# Mutating a minibinder against CodY

A helical tyrosine sits at the heart of this site on the bacterial global transcriptional regulator CodY, among nonpolar side chains rimmed by charged and polar ones.

Target sequence: MFGKSVSKRGLSERMKKEMPMRTPKELIESRAKIINISAMQDLLEKTRAVNRMLQSKKSTGSHNFQKLAKLLCEQSTANVYMIDRQGRILGYGWTSEYDCDIMENLLESGYMPEEYVDKLNEINESVLNHTDHGLCAYSNEPCTYSNKHVVYVPINGGGERLGTLILARFGYPFDTRDLVLGEYLATVVGLEILHDRARQIEKRAHENLVVQMALRALSYSEVESIKHIVRELGSEEGVVVASKVADEAGVTRSVIVNALRKLESAGIIESRSLGMKGTYVKILNPLFMERIGFPED

Starting 75-residue minibinder: HRSAASAEATRRLLRRIRARLRRSGDDPHSRALRRLLARLEASGGTNKDAFFDLMHFFFIGHHHHHRRRRRRRRS

Computed backbone of the complex, before any changes:
Amino acid sequence: MFGKSVSKRGLSERMKKEMPMRTPKELIESRAKIINISAMQDLLEKTRAVNRMLQSKKSTGSHNFQKLAKLLCEQSTANVYMIDRQGRILGYGWTSEYDCDIMENLLESGYMPEEYVDKLNEINESVLNHTDHGLCAYSNEPCTYSNKHVVYVPINGGGERLGTLILARFGYPFDTRDLVLGEYLATVVGLEILHDRARQIEKRAHENLVVQMALRALSYSEVESIKHIVRELGSEEGVVVASKVADEAGVTRSVIVNALRKLESAGIIESRSLGMKGTYVKILNPLFMERIGFPED
Amino acid sequence: HRSAASAEATRRLLRRIRARLRRSGDDPHSRALRRLLARLEASGGTNKDAFFDLMHFFFIGHHHHHRRRRRRRRS
């Protein structure tokens, strides 16, 4: 990929609108200061747009990541990819002109290639306008100018590396304003990752407490019956024949039925009678199997 | 620690690239992709930069155009 300096777009029109009679050097310096002030104001508005998005009603962490990726894609006019430390794709955004079936398939898988993720995790400081390392793939000659521009931004939080933010585009390089915005977004994404992690820990603790309380409400016979119910299921859902399980557990059928009702009342299972064919049972609480799988013999 | 899903993503990506190249002709985009894949395979997966270059190719997509004016030499 070669790209020697392209023609600048739109700059001469703005210079015409700034009309004091000055020396050429003074005109250049005045223009540069105005451009810097406008650039800082533009950057401020972009960060404010992020803040407004975060203040709106949230649904899930994955929804927030995708919103952030699409916003940054619009703000930077670049393809954006947000990847956690394990290579899971948290969110992405494509410019309107981008279309790639191979990349679409990769994004559908939800994960980036492991060799790529390993190298991303080695990047400790942001990389602005990464260039290809070898020969240009199109010309097979050493590249003296590239129109491919990529930014890598580490995502950190709580003293831990959490992932990587990637911006990519063709045509013109990223500047330090793009990097500032990318680093701000990487911080926001890091906080969202930590928040999502804390929420999952709380959910798991709640699910564990529910199982513990439900098991305390069961008699010894009902707890033993649950072990046989799970054995009959063989998976996370299936059909249980209460009389068969009762015979195997050495209890009455009513003990089995009561155990199922108590588990359903606690929200651990979903059940539905199939009449003479038995009872359909689906395990809803993912910690249920782990907790009953510790026999005290 | 590597995710088993990320390892499968590598195999899935390479399989899709190879399948596409079997169907494609000799256009500049397909030649570039063949070169990138060959560079990766020649390293046996030890070329740390080869995956970056391959992923960059896909991150940006089809908008790569070298300025091309093929003219016969004159003068």

Every structure and effect described here was computed, and none was confirmed by experiment.

In the starting model, the binder's third helix lay against that tyrosine, target Y116. Its first helix ran along the target from D101 to E115, and its second met the loop around A137. All mutations were in the binder, and all residues numbered above 75 belong to the target. Each mutant was compared with the baseline, the best design up to that point.

## 1. T10W

Binder T10, in the first helix, packed against target P113 and E115 and hydrogen-bonded to E115 and the E114 backbone. With T10W, the binder ended up with weaker predicted binding, and the baseline stood.

Tryptophan touched only P113, and nearby binder S6 lost hydrogen bonds too. A bulky ring probably could not reproduce the close polar fit of threonine's hydroxyl.

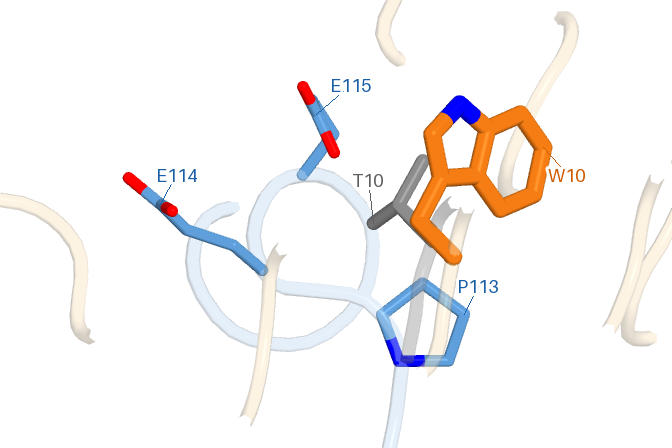
T10W beside target P113, E114 and E115, with the old side chain gray, the new one orange and target residues blue. These views use one predicted model apiece and draw its polar contacts as dashes; the text counts only contacts that most of the models share.

## 2. A7R and T10Y

In the first helix, A7 only grazed target E114, while T10 hydrogen-bonded to E114 and E115. For predicted binding, A7R with T10Y was harmful, and neither was kept.

R7 packed against E114 without a salt bridge. Y10 lay against P113 and E115 but made none of threonine's hydrogen bonds. The mutations were not separated, though the result echoed T10W and suggested that large rings suit this position poorly.

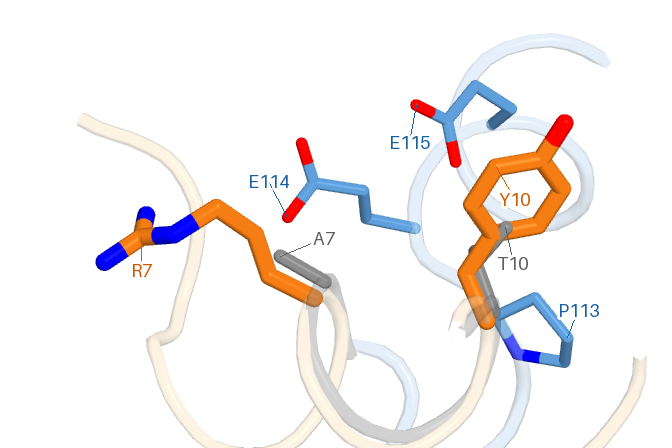
A7R and T10Y with target P113, E114 and E115.

## 3. F59K

F59, in the third helix, packed among target Y81, M103, M112, Y116 and I166, and its backbone hydrogen-bonded to N79 and Y81. In the F59K mutant, the binder's modelled hold was far weaker, and the mutation was dropped.

No reliable bound arrangement emerged, so there were no new contacts to read. The likely problem was the cost of burying a charged amine in a largely nonpolar pocket.

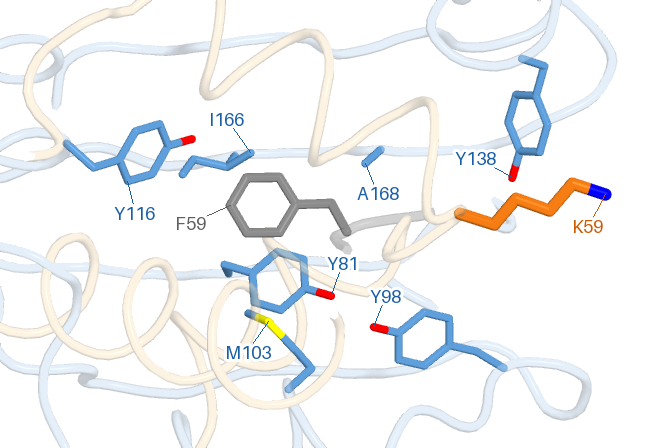
F59K laid onto the earlier design's pose, among target Y81, M103, Y116, I166 and A168.

## 4. D49N

D49, in the third helix, rested against target H133. The D49N mutant came out level in predicted affinity, so the baseline stayed.

Asparagine kept the H133 contact and hydrogen-bonded to target K119, while binder H29 lost its bond to Y138. A neutral polar group of similar size apparently served as well as the carboxylate.

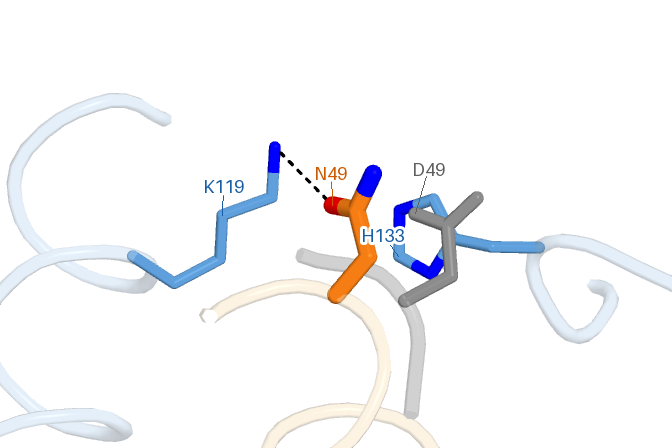
D49N with target K119 and H133.

## 5. D49R

The same aspartate beside target H133 next became arginine. D49R was flagged as probably far looser than the baseline and was discarded.

Arginine scarcely reached H133. Binder F52 lost its packing on L120, D53 its packing on D132, and R39 its bond to the L135 backbone. Since asparagine was tolerated, losing the negative charge seemed an insufficient explanation. Arginine's length, or its positive charge near target K119, was the likelier cause.

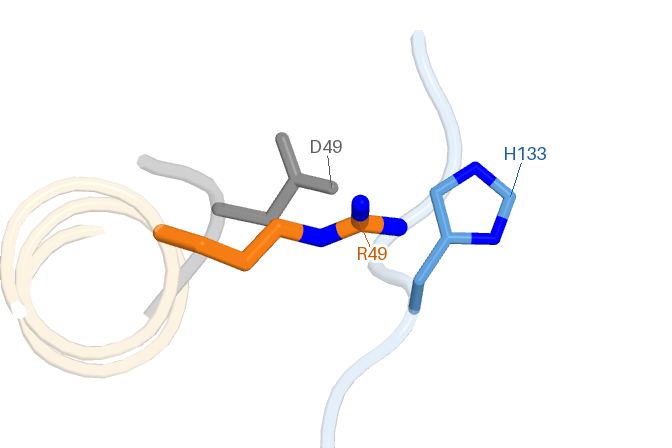
D49R beside target H133.

## 6. S6V

S6, early in the first helix, hydrogen-bonded to the backbones of target Q86 and M112 and made a backbone-to-backbone bond with E114. As for S6V, the binder was predicted to bind worse, and serine stayed.

Valine packed against Y111 and E114, but those hydrogen bonds disappeared. Binder M55 gained nonpolar contacts, which evidently did not compensate. This spot seemed to need a small hydroxyl that could approach the target's main chain.

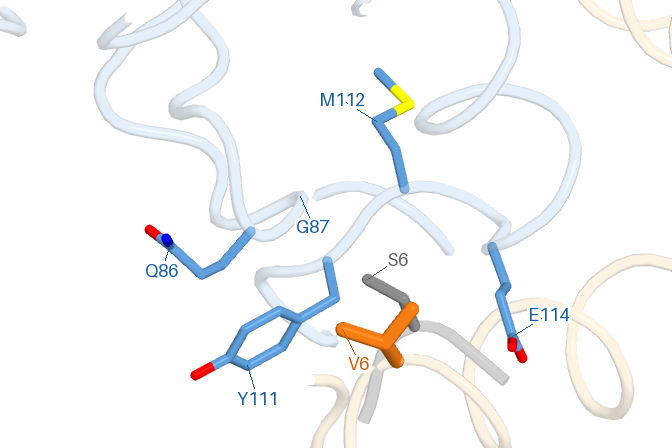
S6V with target Q86, G87, Y111, M112 and E114.

## 7. R12Y

R12, in the first helix, hydrogen-bonded to target N105 and packed against S109. For computed binding, R12Y was inconsequential, and the baseline was unchanged.

Tyrosine both packed against N105 and hydrogen-bonded to it. Binder R16 traded its N105 contact for I102 and a salt bridge with D101. The position appeared not to need a positive charge.

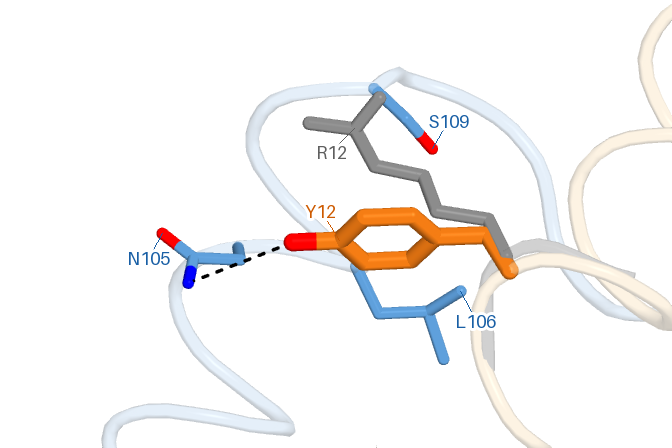
R12Y with target N105, L106 and S109.

## 8. R12Y and F59I

This mutant replaced both R12, beside target N105 and S109, and F59, in the pocket lined by Y81, M103 and Y116. With R12Y and F59I, the binder's predicted hold was stronger, and the pair entered the baseline.

Y12 packed against N105 and L106. I59 kept the backbone bonds to N79 and Y81 and packed against Y81, V150 and A168, on the target's strands. Because R12Y alone had made little difference, F59I probably drove the gain, although the two may have cooperated. A compact, branched hydrocarbon may fit these strands better than a ring while avoiding the buried charge of lysine.

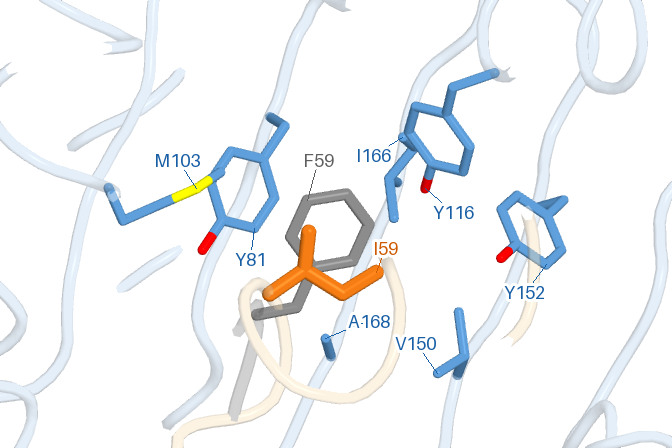
F59I among target Y81, M103, Y116, V150, Y152, I166 and A168.

## 9. R16L

In the new baseline, R16 of the first helix packed against target I102. R16L gave a gain in predicted affinity and was carried forward with R12Y and F59I.

Leucine touched both I102 and N105. Binder Y12 gained a contact with S109, and L13 one with L106. A nonpolar side chain plausibly matched I102 better and let the two helices sit together more snugly.

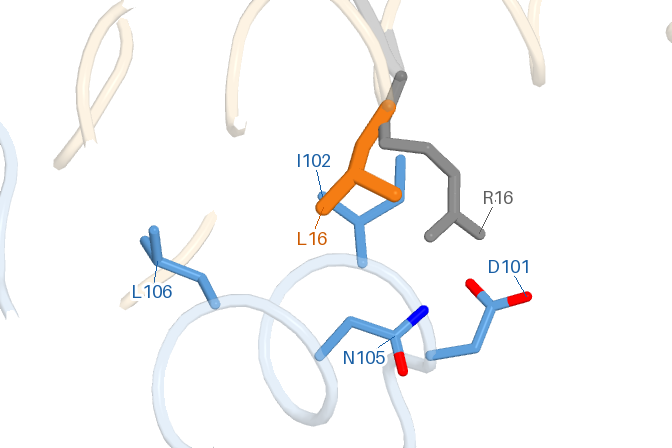
R16L with target D101, I102, N105 and L106.

## 10. H1S and K48D

H1, at the binder's N-terminus, had no lasting target contact, while K48 in the third helix packed against target D118 and K119. The H1S and K48D pair was flagged as probably looser than the baseline and was set aside.

S1 also stayed clear of the target, and D48 retained only K119. Placing a negative charge near acidic D118 was a plausible cause, but neither mutation was tried alone.

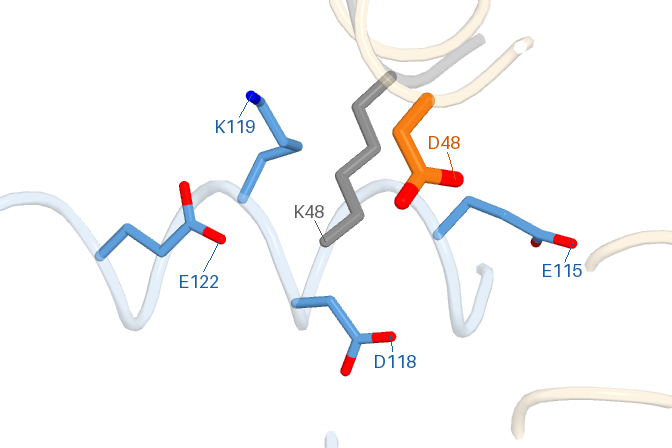
K48D with target E115, D118, K119 and E122.

## 11. I17Y

I17, in the first helix, only brushed target I102. With I17Y, the binder ended up binding far worse in the prediction, so isoleucine remained.

Tyrosine likewise hardly touched I102, while binder Y12 lost L106 and L16 lost N105. The direct contacts did not explain so large a drop. The ring may have disturbed the packing of the binder's own helices.

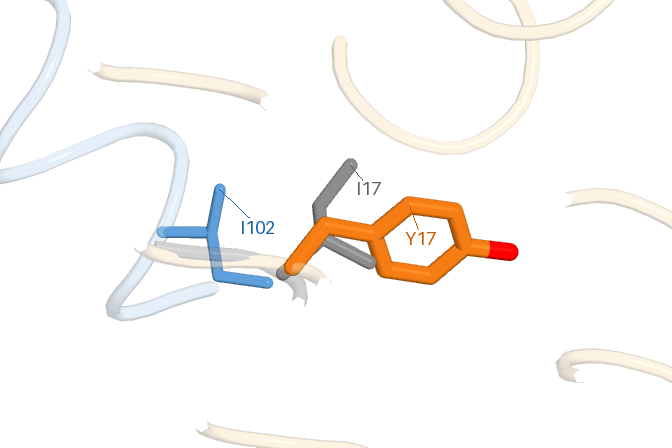
I17Y near target I102.

## 12. M55F

M55, in the third helix, packed against target P113 and Y116. For modelled binding, M55F was detrimental, and it was not adopted.

Phenylalanine kept those partners and also reached M103, L106 and M112. However, binder T10 and L13 both lost P113, and S6 exchanged a hydrogen bond to E114 for one to Q86. The rigid ring may have nudged the first helix aside, so that extra local contacts came at a cost elsewhere.

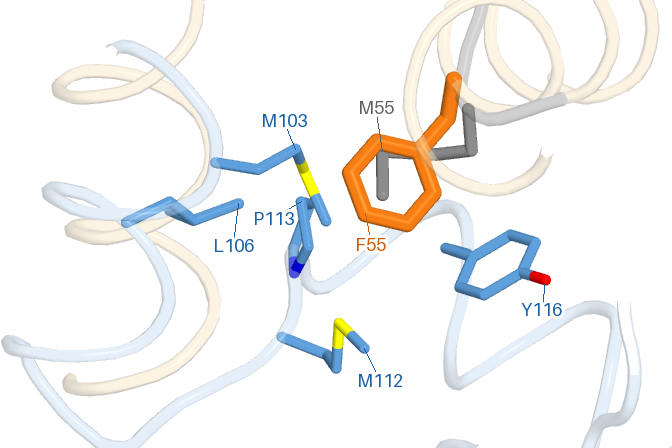
M55F among target M103, L106, M112, P113 and Y116.

## 13. L13T and L16E

In the first helix, L13 packed against target L106 and P113, and L16 against I102 and N105. In the L13T and L16E mutant, the computed hold was far weaker, and both leucines were retained.

T13 made only glancing contact with L106 and P113, E16 kept just I102, and binder Y12 lost S109. The pair probably stripped nonpolar cover from this patch, and E16 may also have been repelled by target D101. Their separate shares were unknown.

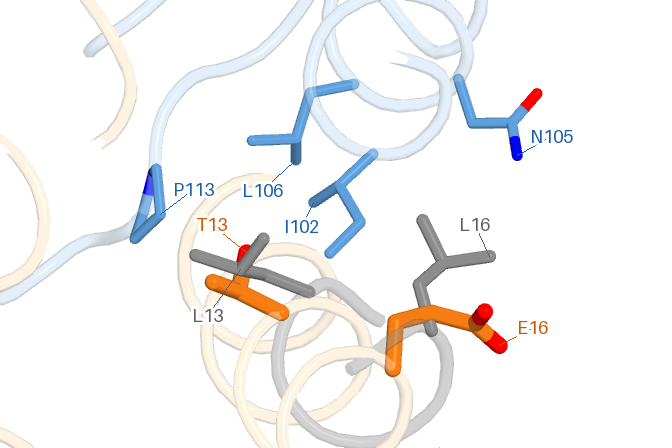
L13T and L16E with target I102, N105, L106 and P113.

## 14. H29Y and I60L

H29, in the second helix, just grazed target Y138. I60, ending the third helix, packed against K148, V150, R169 and F170. H29Y with I60L left predicted affinity about level, and the baseline was kept.

Y29 only skimmed C100, I102 and Y138. L60 preserved isoleucine's contacts, added A168 and made a backbone hydrogen bond to N79. Both changes seemed tolerated, though opposing effects could have cancelled.

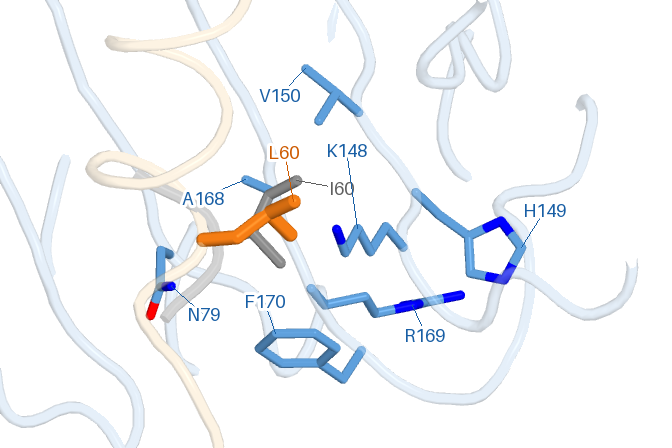
I60L with target N79, K148, V150, A168, R169 and F170.

## The final design

The best design was mutant 9, carrying R12Y, R16L and F59I. Its interface was modelled with confidence, and it was predicted to bind far better than the starting design.

Final sequence: HRSAASAEATRYLLRLIRARLRRSGDDPHSRALRRLLARLEASGGTNKDAFFDLMHFFIIGHHHHHRRRRRRRRS

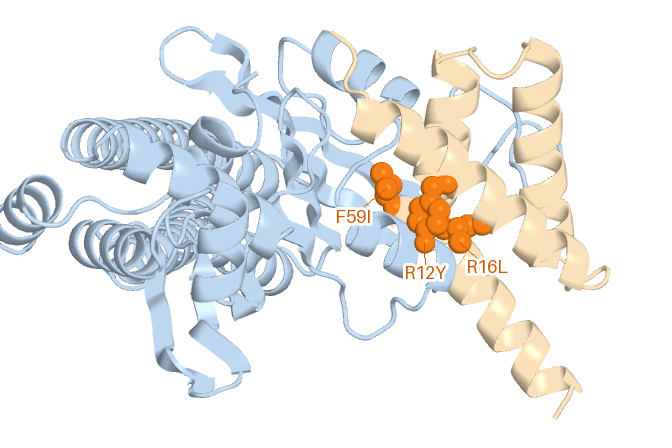
The final complex, with the target pale blue, the binder pale orange and side chains that differ from the start as orange spheres.

## What the target wants

The predictions favored a nonpolar core on the binder's third helix. F52 and M55 covered target Y116, with flexible methionine preferred to phenylalanine at 55. Isoleucine suited position 59, against Y81, V150 and A168, and an aliphatic side chain at 60 covered the neighboring strands.

On the first helix, they favored leucines at 13 and 16 against target L106, P113 and I102, with isoleucine kept at 17. Position 12 accepted arginine or tyrosine. Small hydroxyl side chains at 6 and 10 supplied hydrogen bonds along M112 to E115. At the rim, position 49 suited a short acidic or neutral polar residue, and lysine looked the safer choice at 48, near D118. The second helix's A32, R35, L36 and R39 met the loop around A137, but went untested.

The predictions argued against lysine at 59, arginine at 49, valine at 6, large rings at 10, 17 or 55, and making 13 and 16 polar together. Added contacts were no guarantee of better predicted binding, particularly when neighboring residues lost theirs.